Designing an antibody against Cas2

A tyrosine stands where a helix gives way to a loop on our target, the CRISPR-associated endoribonuclease Cas2 from Negativicutes. Lysines, an arginine and a histidine precede it along the helix, and a pair of prolines follows in the loop. What should an antibody Fv offer such a surface? The structures and outcomes that follow are all computed, and none has been checked by experiment.

Target sequence: MRLILMFDLPTNTSTDKKNYNTFKKHIVNLGFCMLQYSIYTRIVKNNDDADKYIHRLKYNIPPKGSIRLLKITEKQYSNMLILQGNITYSEQLLENINQIIDL

Starting design: VH: DVKLQESGGGSVKLGGSLKLSCVVSGFTIEDYAISWVRQTPEKRLELVAVINIFPGSTYYPDNVKGRFTISRDNAENTLYLQMSSLKSEDTALYYCARGAEDDVAYAYWGQGTSVTVSS VL: DIQLTQSPASLAVSLGQRATISCRASQSFSESSSRWLHWYQHKPGQPPKLLIKYVDELASGVPARFSGSGSGTDFTLNIHPVEEEDTATYYCQHTDGQPSTFGGGTKLEIK

Predicted starting complex, target first:
Amino acid sequence: MRLILMFDLPTNTSTDKKNYNTFKKHIVNLGFCMLQYSIYTRIVKNNDDADKYIHRLKYNIPPKGSIRLLKITEKQYSNMLILQGNITYSEQLLENINQIIDL
Amino acid sequence: DVKLQESGGGSVKLGGSLKLSCVVSGFTIEDYAISWVRQTPEKRLELVAVINIFPGSTYYPDNVKGRFTISRDNAENTLYLQMSSLKSEDTALYYCARGAEDDVAYAYWGQGTSVTVSS
Amino acid sequence: DIQLTQSPASLAVSLGQRATISCRASQSFSESSSRWLHWYQHKPGQPPKLLIKYVDELASGVPARFSGSGSGTDFTLNIHPVEEEDTATYYCQHTDGQPSTFGGGTKLEIK
Repeated sequence: MRLILMFDLPTNTSTDKKNYNTFKKHIVNLGFCMLQYSIYTRIVKNNDDADKYIHRLKYNIPPKGSIRLLKITEKQYSNMLILQGNITYSEQLLENINQIIDL
Repeated sequence: DVKLQESGGGSVKLGGSLKLSCVVSGFTIEDYAISWVRQTPEKRLELVAVINIFPGSTYYPDNVKGRFTISRDNAENTLYLQMSSLKSEDTALYYCARGAEDDVAYAYWGQGTSVTVSS
Repeated sequence: DIQLTQSPASLAVSLGQRATISCRASQSFSESSSRWLHWYQHKPGQPPKLLIKYVDELASGVPARFSGSGSGTDFTLNIHPVEEEDTATYYCQHTDGQPSTFGGGTKLEIK
């Protein structure tokens, strides 16, 4: 199971910029990794595990902006279409390891 | 070690004001959400205010909203509760409390400071 | 807002027996598998102590004679075997958004 976290936070004032950076640090400390700009993912074991991360996020929400979270299966994630651009280096490395199977 | 110490409690008349303090040690106050929780004379526990890692993100239940203000001074590692328009139902033992590292359940509490509102 | 109703309001249990304390939520939590219910022990002259988080996870340093269970709207704290030091008031708490609320408490006495 995978969490997809998407956010649009203001950066107009110095306070807004600090809150943006604080939120990014917070979600990285929770084990989220960037997929694309302002889109982060985390692998979770099951629904109970997912709900603990959702709960931790809800407790520390910045005062402005939009934050959305989606729970998906690993199959749904692996079926994601890349309509423009390339797989990231991290994604490519993991795929290459899985495809390199000696005999 | 994580420690929280409340102060500023006392007796105050109806409609009065009082400012509570909670000095913390063993952690940086701005890195954690911190709450004020009170125990009434009837032994009920009630959330009073929350401030999270974002100073503009505060919460107050309806019964104190507009009368109480939570704030912090990051340089002094001190949490505050400014109470005004005090009512008899505000008589309680006031605790500050913090969750464990990533959890919101209150793993750390102070000893409490007593507030008595009298006519 | 979610209201928590604890039962019984008080109970007396013989040393070494089982104490069972119930907590009922007025509605299910926002996520269907959500586990936003926690238990505290409160002894006079001390701050509350976290016993159990997320329905059934013992907090650090809590003896295994404490256990939690439940789902949906119905949750239970069990103490077995009950020891003399367990004389206290026990509270459930939900953390499903704001406001976080506590149950009314259950006073446990050892006969």

Numbering runs sequentially along each chain. Antibody residues are marked heavy or light, and residues with no chain name belong to the target. Each variant is made from the best design so far and compared with it.

1. Problem: Heavy S57, in CDR-H2, only grazes P63 in the target's loop. What does the longer side chain of heavy S57M do? Solution: The variant comes out ahead in the prediction, and the substitution is carried forward. The methionine lies against P63. Proline rings offer a nonpolar surface, and a flexible, greasy side chain probably covers it more fully than serine can.

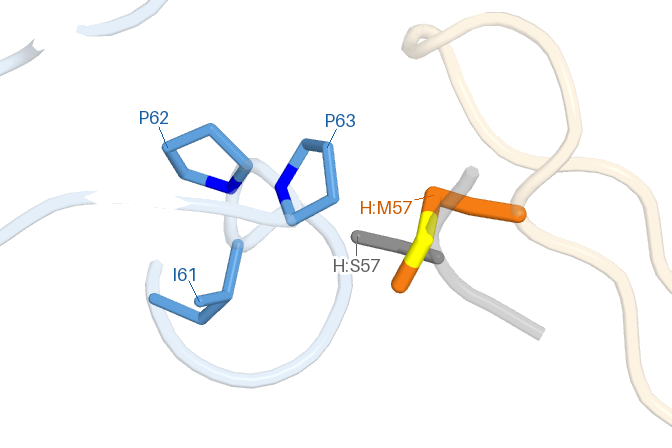
Heavy S57M beside target I61, P62 and P63, with the old side chain in gray, the new one in orange and the target's residues in blue. Throughout, dashed lines are the polar contacts of just the one model drawn; a bond that most other predictions lack is treated as absent in the text.

2. Problem: Heavy E101, in CDR-H3, has no lasting contact with the target. Does it matter if heavy E101Q removes its charge? Solution: Predicted affinity is essentially unchanged, so the glutamate stays. The glutamine just brushes N29. Neither side chain has a firm partner, which may be why the charge counts for little.

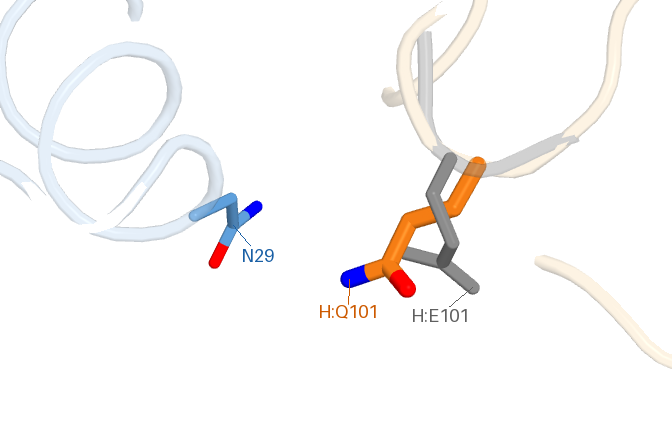
Heavy E101Q with target N29.

3. Problem: Heavy D31, in CDR-H1, forms a salt bridge with K25. In CDR-H2, heavy F54 nestles among N19, T22, F23 and the loop from N60 to P63, while heavy P55 skims N19. How does heavy D31I/F54Y/P55T fare? Solution: It is less likely to bind, by the model, and is set aside. The prediction cannot place this variant reliably, so there are no new contacts to read. Losing the salt bridge could cost something, as could pushing a hydroxyl into the phenylalanine's snug surroundings, but the three substitutions cannot be separated.

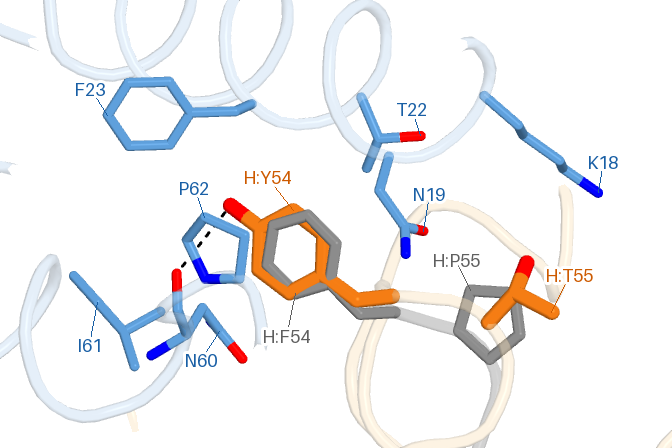
Heavy F54Y/P55T with target K18, N19, T22, F23 and N60 to P62.

4. Problem: Light Y54, in CDR-L2, rests against K52. What follows when light Y54K trades the ring for a positive charge? Solution: Predicted affinity decreases, and the tyrosine is kept. The new lysine hardly reaches K52. Light E57 loses its salt bridge to K52 and light T95 its side-chain hydrogen bond to H55, although heavy P55 gains contact with K18. An aromatic ring can support the hydrocarbon stem of a lysine, whereas a second lysine probably repels it.

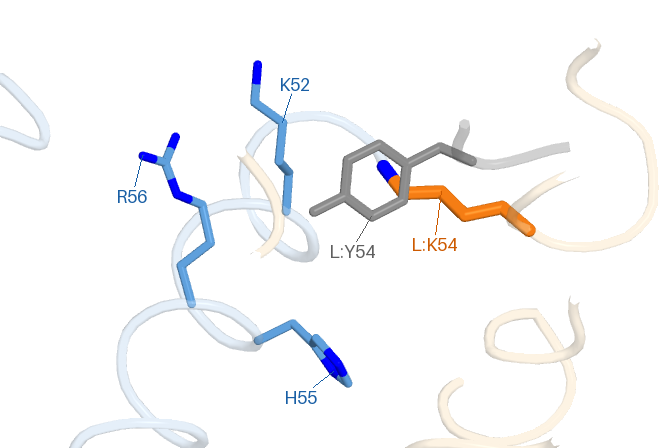
Light Y54K with target K52, H55 and R56.

5. Problem: Light D96, in CDR-L3, makes only glancing contact with H55. What happens with a nonpolar residue there, in light D96L? Solution: The variant comes out about level in the prediction and is not adopted. The leucine finds no steady partner on the target. A hydrophobic side chain presumably earns little unless it has a surface to cover.

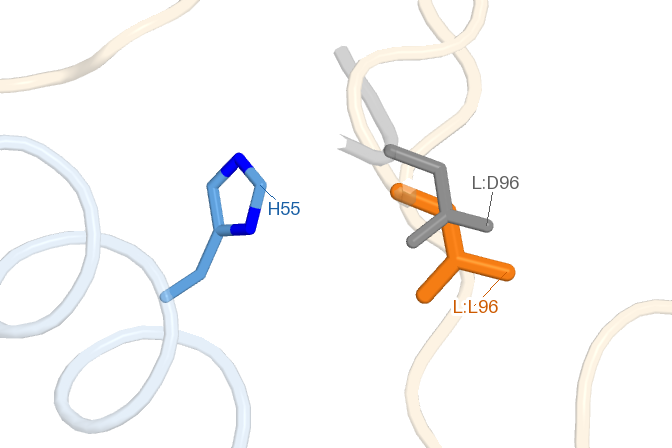
Light D96L with target H55.

6. Problem: Light E31, in CDR-L1, makes a salt bridge with K58. What is the effect of light E31P? Solution: By the model, binding is about as likely as before, and the glutamate remains. The proline cannot form the bridge and only brushes D51. The ion pair seems to be worth little, perhaps because water competes well for both charges.

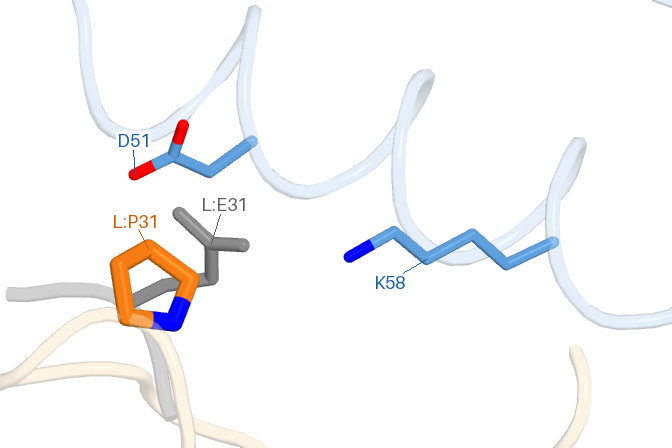
Light E31P with target D51 and K58.

7. Problem: Heavy E30, in CDR-H1, lies just within reach of K18. Does heavy E30L change the picture? Solution: It is expected neither to help nor to hurt, and the best design so far stands. The leucine touches K18 as faintly as the glutamate does, suggesting that this position is too peripheral for its chemistry to matter much.

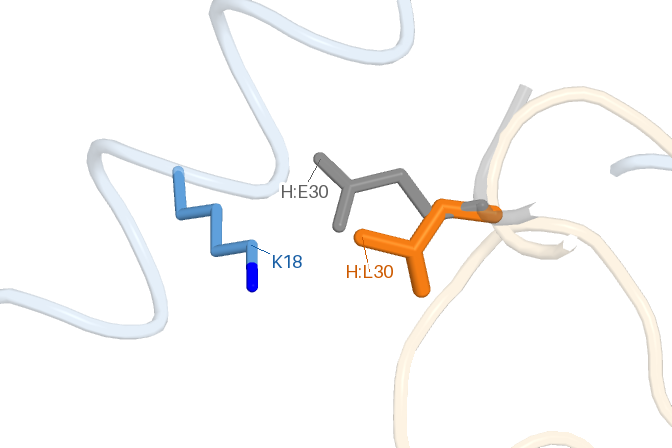
Heavy E30L with target K18.

8. Problem: Heavy P55 skims N19, and light T95, in CDR-L3, hydrogen-bonds to H55 through both backbone and side chain. What comes of combining heavy P55I with light T95L? Solution: Predicted affinity increases greatly, and both substitutions are carried forward. Heavy I55 leans on T15 and K18 and makes a backbone hydrogen bond to N19. Light L95 keeps the backbone bond to H55 and fits against both H55 and Y59. The neighbors adjust too: heavy V104 meets R56, and light W36 leaves K52, reaches I54 and bonds to the backbone of D51, while heavy F54 lets go of P63. Better nonpolar packing in two separate places is a plausible reason, though this variant alone cannot divide the credit.

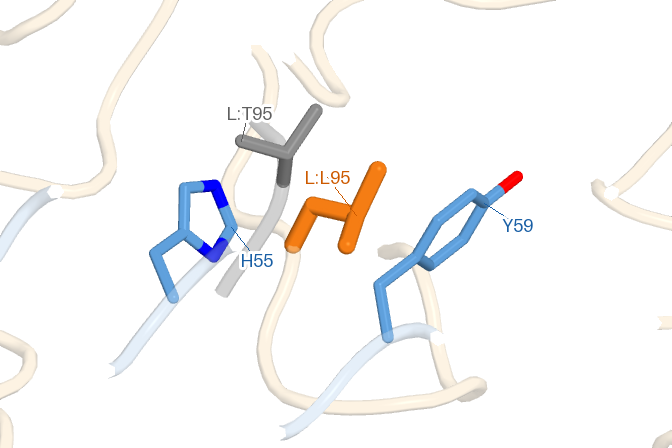
Light T95L with target H55 and Y59.

9. Problem: Light L95 now sits against H55 and Y59. What if light L95T restores the threonine while heavy I55 stays? Solution: This variant falls behind in the prediction, so the leucine is retained. Threonine recovers its side-chain hydrogen bond to H55 but gives up the packing against both rings. Also lost are the contact of heavy V104 with R56, a hydrogen bond from light H38 to H55, and a salt bridge from light D96 to K58. With the position isolated, we can infer that covering the rings serves better than the small polar side chain does.

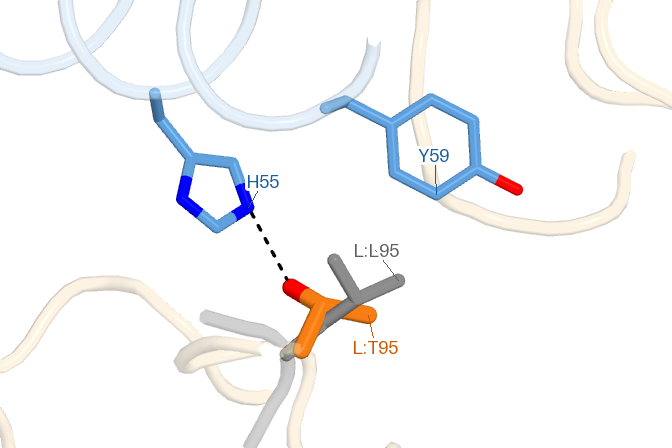
Light L95T with target H55 and Y59.

10. Problem: In CDR-H3, heavy D102 has a backbone hydrogen bond to R56, and heavy Y106 grazes Y59. Light W36, a framework residue, spreads across D51, I54, H55 and K58 and bonds to the backbone of D51. Where does heavy D102Q/Y106W with light W36R leave us? Solution: Far behind in the prediction, and none of the three is kept. No trustworthy arrangement of the complex emerges. The tryptophan is a natural suspect, since arginine would replace a broad ring with a positive charge beside K58, but the heavy substitutions may share the blame.

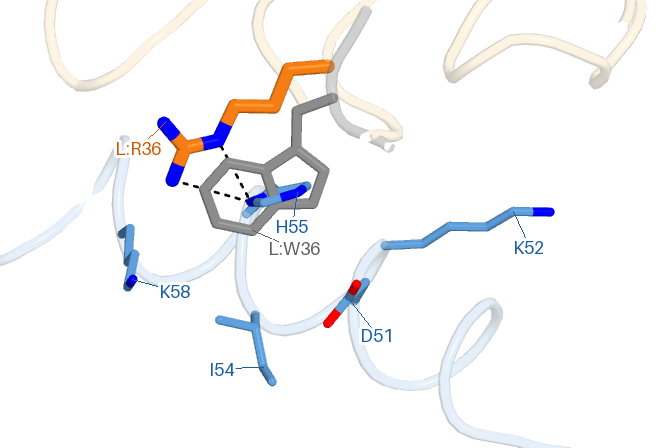
Light W36R with target D51, K52, I54, H55 and K58.

11. Problem: Heavy D31 pairs with K25, heavy D103 in CDR-H3 pairs with R56, and light L95 covers H55 and Y59. What is expected of heavy D31Y/D103S with light L95G? Solution: The combination is expected to hurt badly and is dropped. Heavy Y31 hydrogen-bonds to K25, heavy S103 has no stable contact, and light G95 scarcely meets H55. Heavy N52 gains hydrogen bonds to N60 and the backbone of Y59, but the bonds from heavy I53 to N60 and from light H38 to H55 disappear. Stripping the side chain from light position 95 probably contributes, as variant 9 suggests, though the lost salt bridges may matter too.

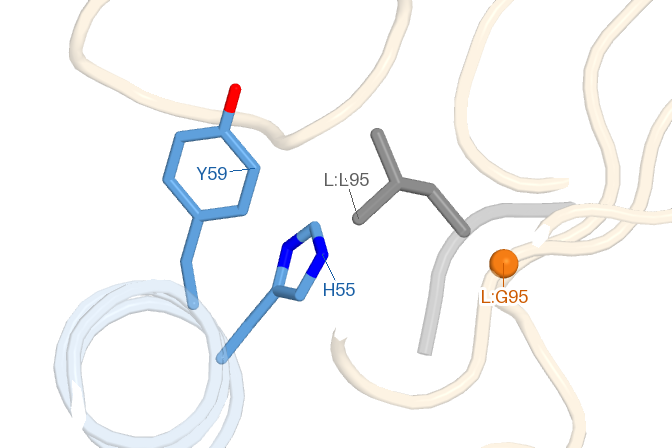
Light L95G with target H55 and Y59.

12. Problem: Heavy V50, in CDR-H2, is in faint contact with Y59. How does the slightly larger side chain of heavy V50L do? Solution: The model makes it less likely to bind, and valine stays. The leucine does press against Y59, but light Q98 loses its hydrogen bond to that residue's backbone. The extra bulk may crowd the tyrosine, although the contacts alone do not settle the cause.

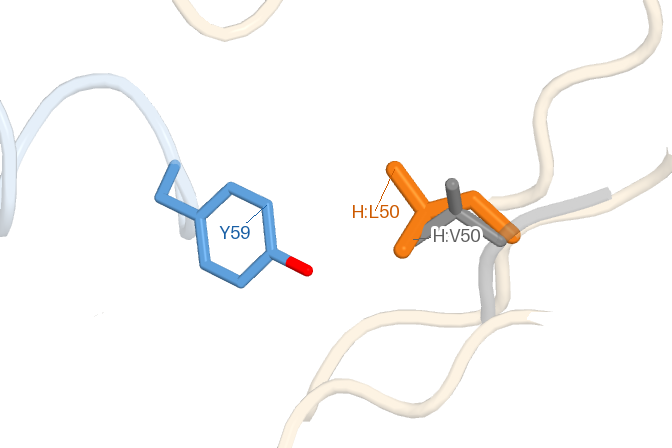
Heavy V50L with target Y59.

13. Problem: Heavy F54 fills the space bounded by N19, T22, F23, N60, I61 and P62, and heavy I55 lies along T15 and K18 with its backbone bonded to N19. What results from heavy F54L/I55V, which keeps both nonpolar but makes them smaller? Solution: Predicted affinity drops sharply, and the pair is rejected. The model finds no dependable placement for the antibody. Size and shape apparently matter here as well as hydrophobicity. Both variants that replace heavy F54 fall behind, but each also alters its neighbor, so the ring's own share remains uncertain.

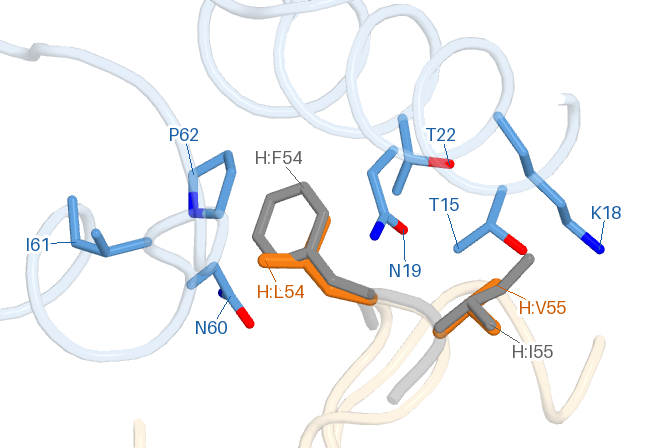
Heavy F54L/I55V with target T15, K18, N19, T22 and N60 to P62.

14. Problem: Heavy D102 holds R56 by a backbone hydrogen bond, and heavy Y106 is at the fringe of Y59. What does heavy D102F/Y106E bring? Solution: Predicted affinity hardly moves, and the best design so far is unchanged. The phenylalanine settles against N29, the glutamate still only skims Y59, and light Q98 loses its bond to the Y59 backbone. Either gains and losses cancel or these positions are tolerant. Tolerance would point further toward light W36R in variant 10, though the heavy substitutions there are different ones.

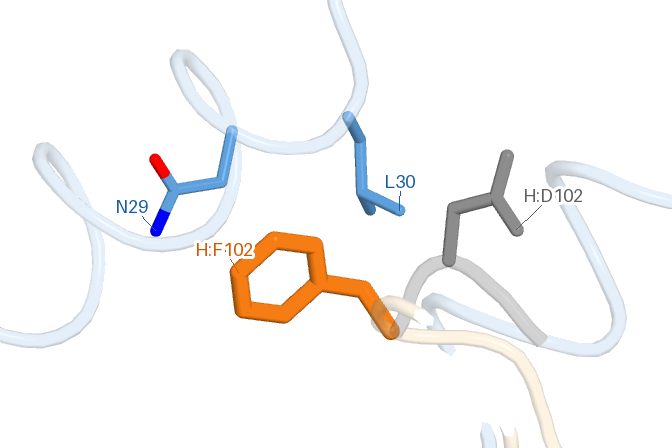
Heavy D102F with target N29 and L30.

15. Problem: Heavy M57 lies over P62 and P63. In CDR-L3, light L95 covers H55 and Y59 and has a backbone bond to H55, while light Q98 bonds to the backbone of Y59. How does heavy M57S with light L95I/Q98M compare? Solution: It is more likely to bind, by the model, and all three substitutions are kept. Heavy S57 hydrogen-bonds to the backbone of I61. Light I95 still covers both rings, without the backbone bond, and light M98 lightly touches K58 and Y59. Heavy N52 gains a bond to the Y59 backbone, while heavy D31 loses its bridge to K25. No single substitution can claim the gain. Given variant 1, serine may suit this altered interface, or the light substitutions may outweigh the loss of methionine.

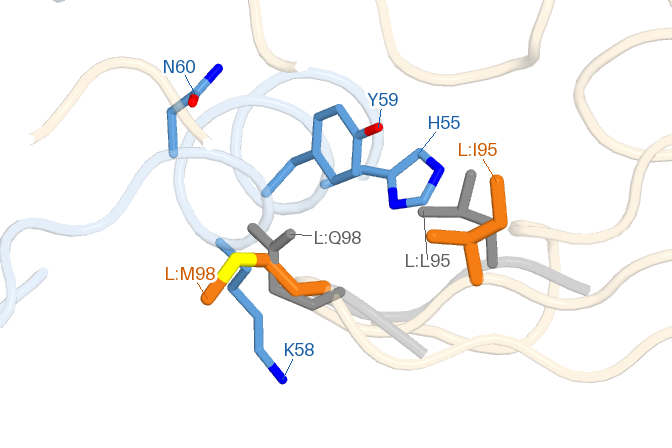
Light L95I/Q98M with target H55, K58, Y59 and N60.

Variant 15 is the best design overall, far ahead of the start in the prediction and with a confidently modelled interface. Its net substitutions are heavy P55I and light T95I/Q98M.

Final design: VH: DVKLQESGGGSVKLGGSLKLSCVVSGFTIEDYAISWVRQTPEKRLELVAVINIFIGSTYYPDNVKGRFTISRDNAENTLYLQMSSLKSEDTALYYCARGAEDDVAYAYWGQGTSVTVSS VL: DIQLTQSPASLAVSLGQRATISCRASQSFSESSSRWLHWYQHKPGQPPKLLIKYVDELASGVPARFSGSGSGTDFTLNIHPVEEEDTATYYCQHIDGMPSTFGGGTKLEIK

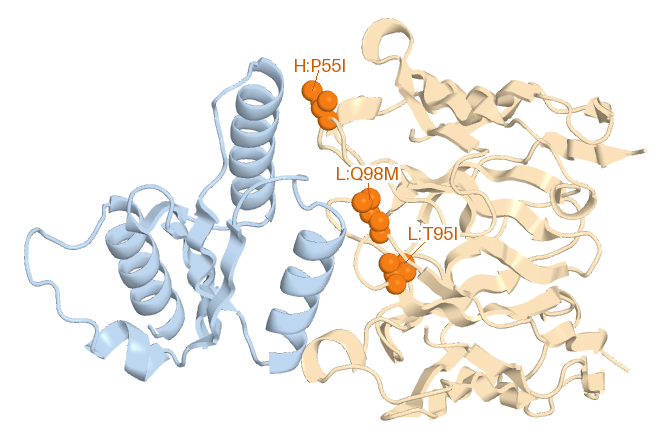
The whole final complex, with the target in pale blue, the binder in pale orange and the side chains that differ from the start as orange spheres.

What, then, does this target want? The predictions favor well-fitted nonpolar side chains in two regions. Around H55 and Y59, they favor leucine or isoleucine at light 95, working alongside heavy V104, with heavy A33 and S35 also meeting the tyrosine. Between the helix bearing N19 and the loop beginning at N60, they favor keeping heavy I53, the ring of heavy F54 and an isoleucine at heavy 55. Heavy 57 can offer either methionine to the prolines or serine to the loop's backbone, depending on context.

Along the helix from D51 to K58, the predictions favor retaining the aromatic light W36 and light Y54. Acidic light E57, light D96 and heavy D103 meet K52, K58 and R56 in the final model, though their individual worth is not established, and light 31 and heavy 30 and 101 appear to matter little. The changes to avoid, by the model, are positive charges in place of those aromatic rings, a small or polar residue at light 95, shrinking heavy 54 and 55 together, and extra bulk at heavy 50.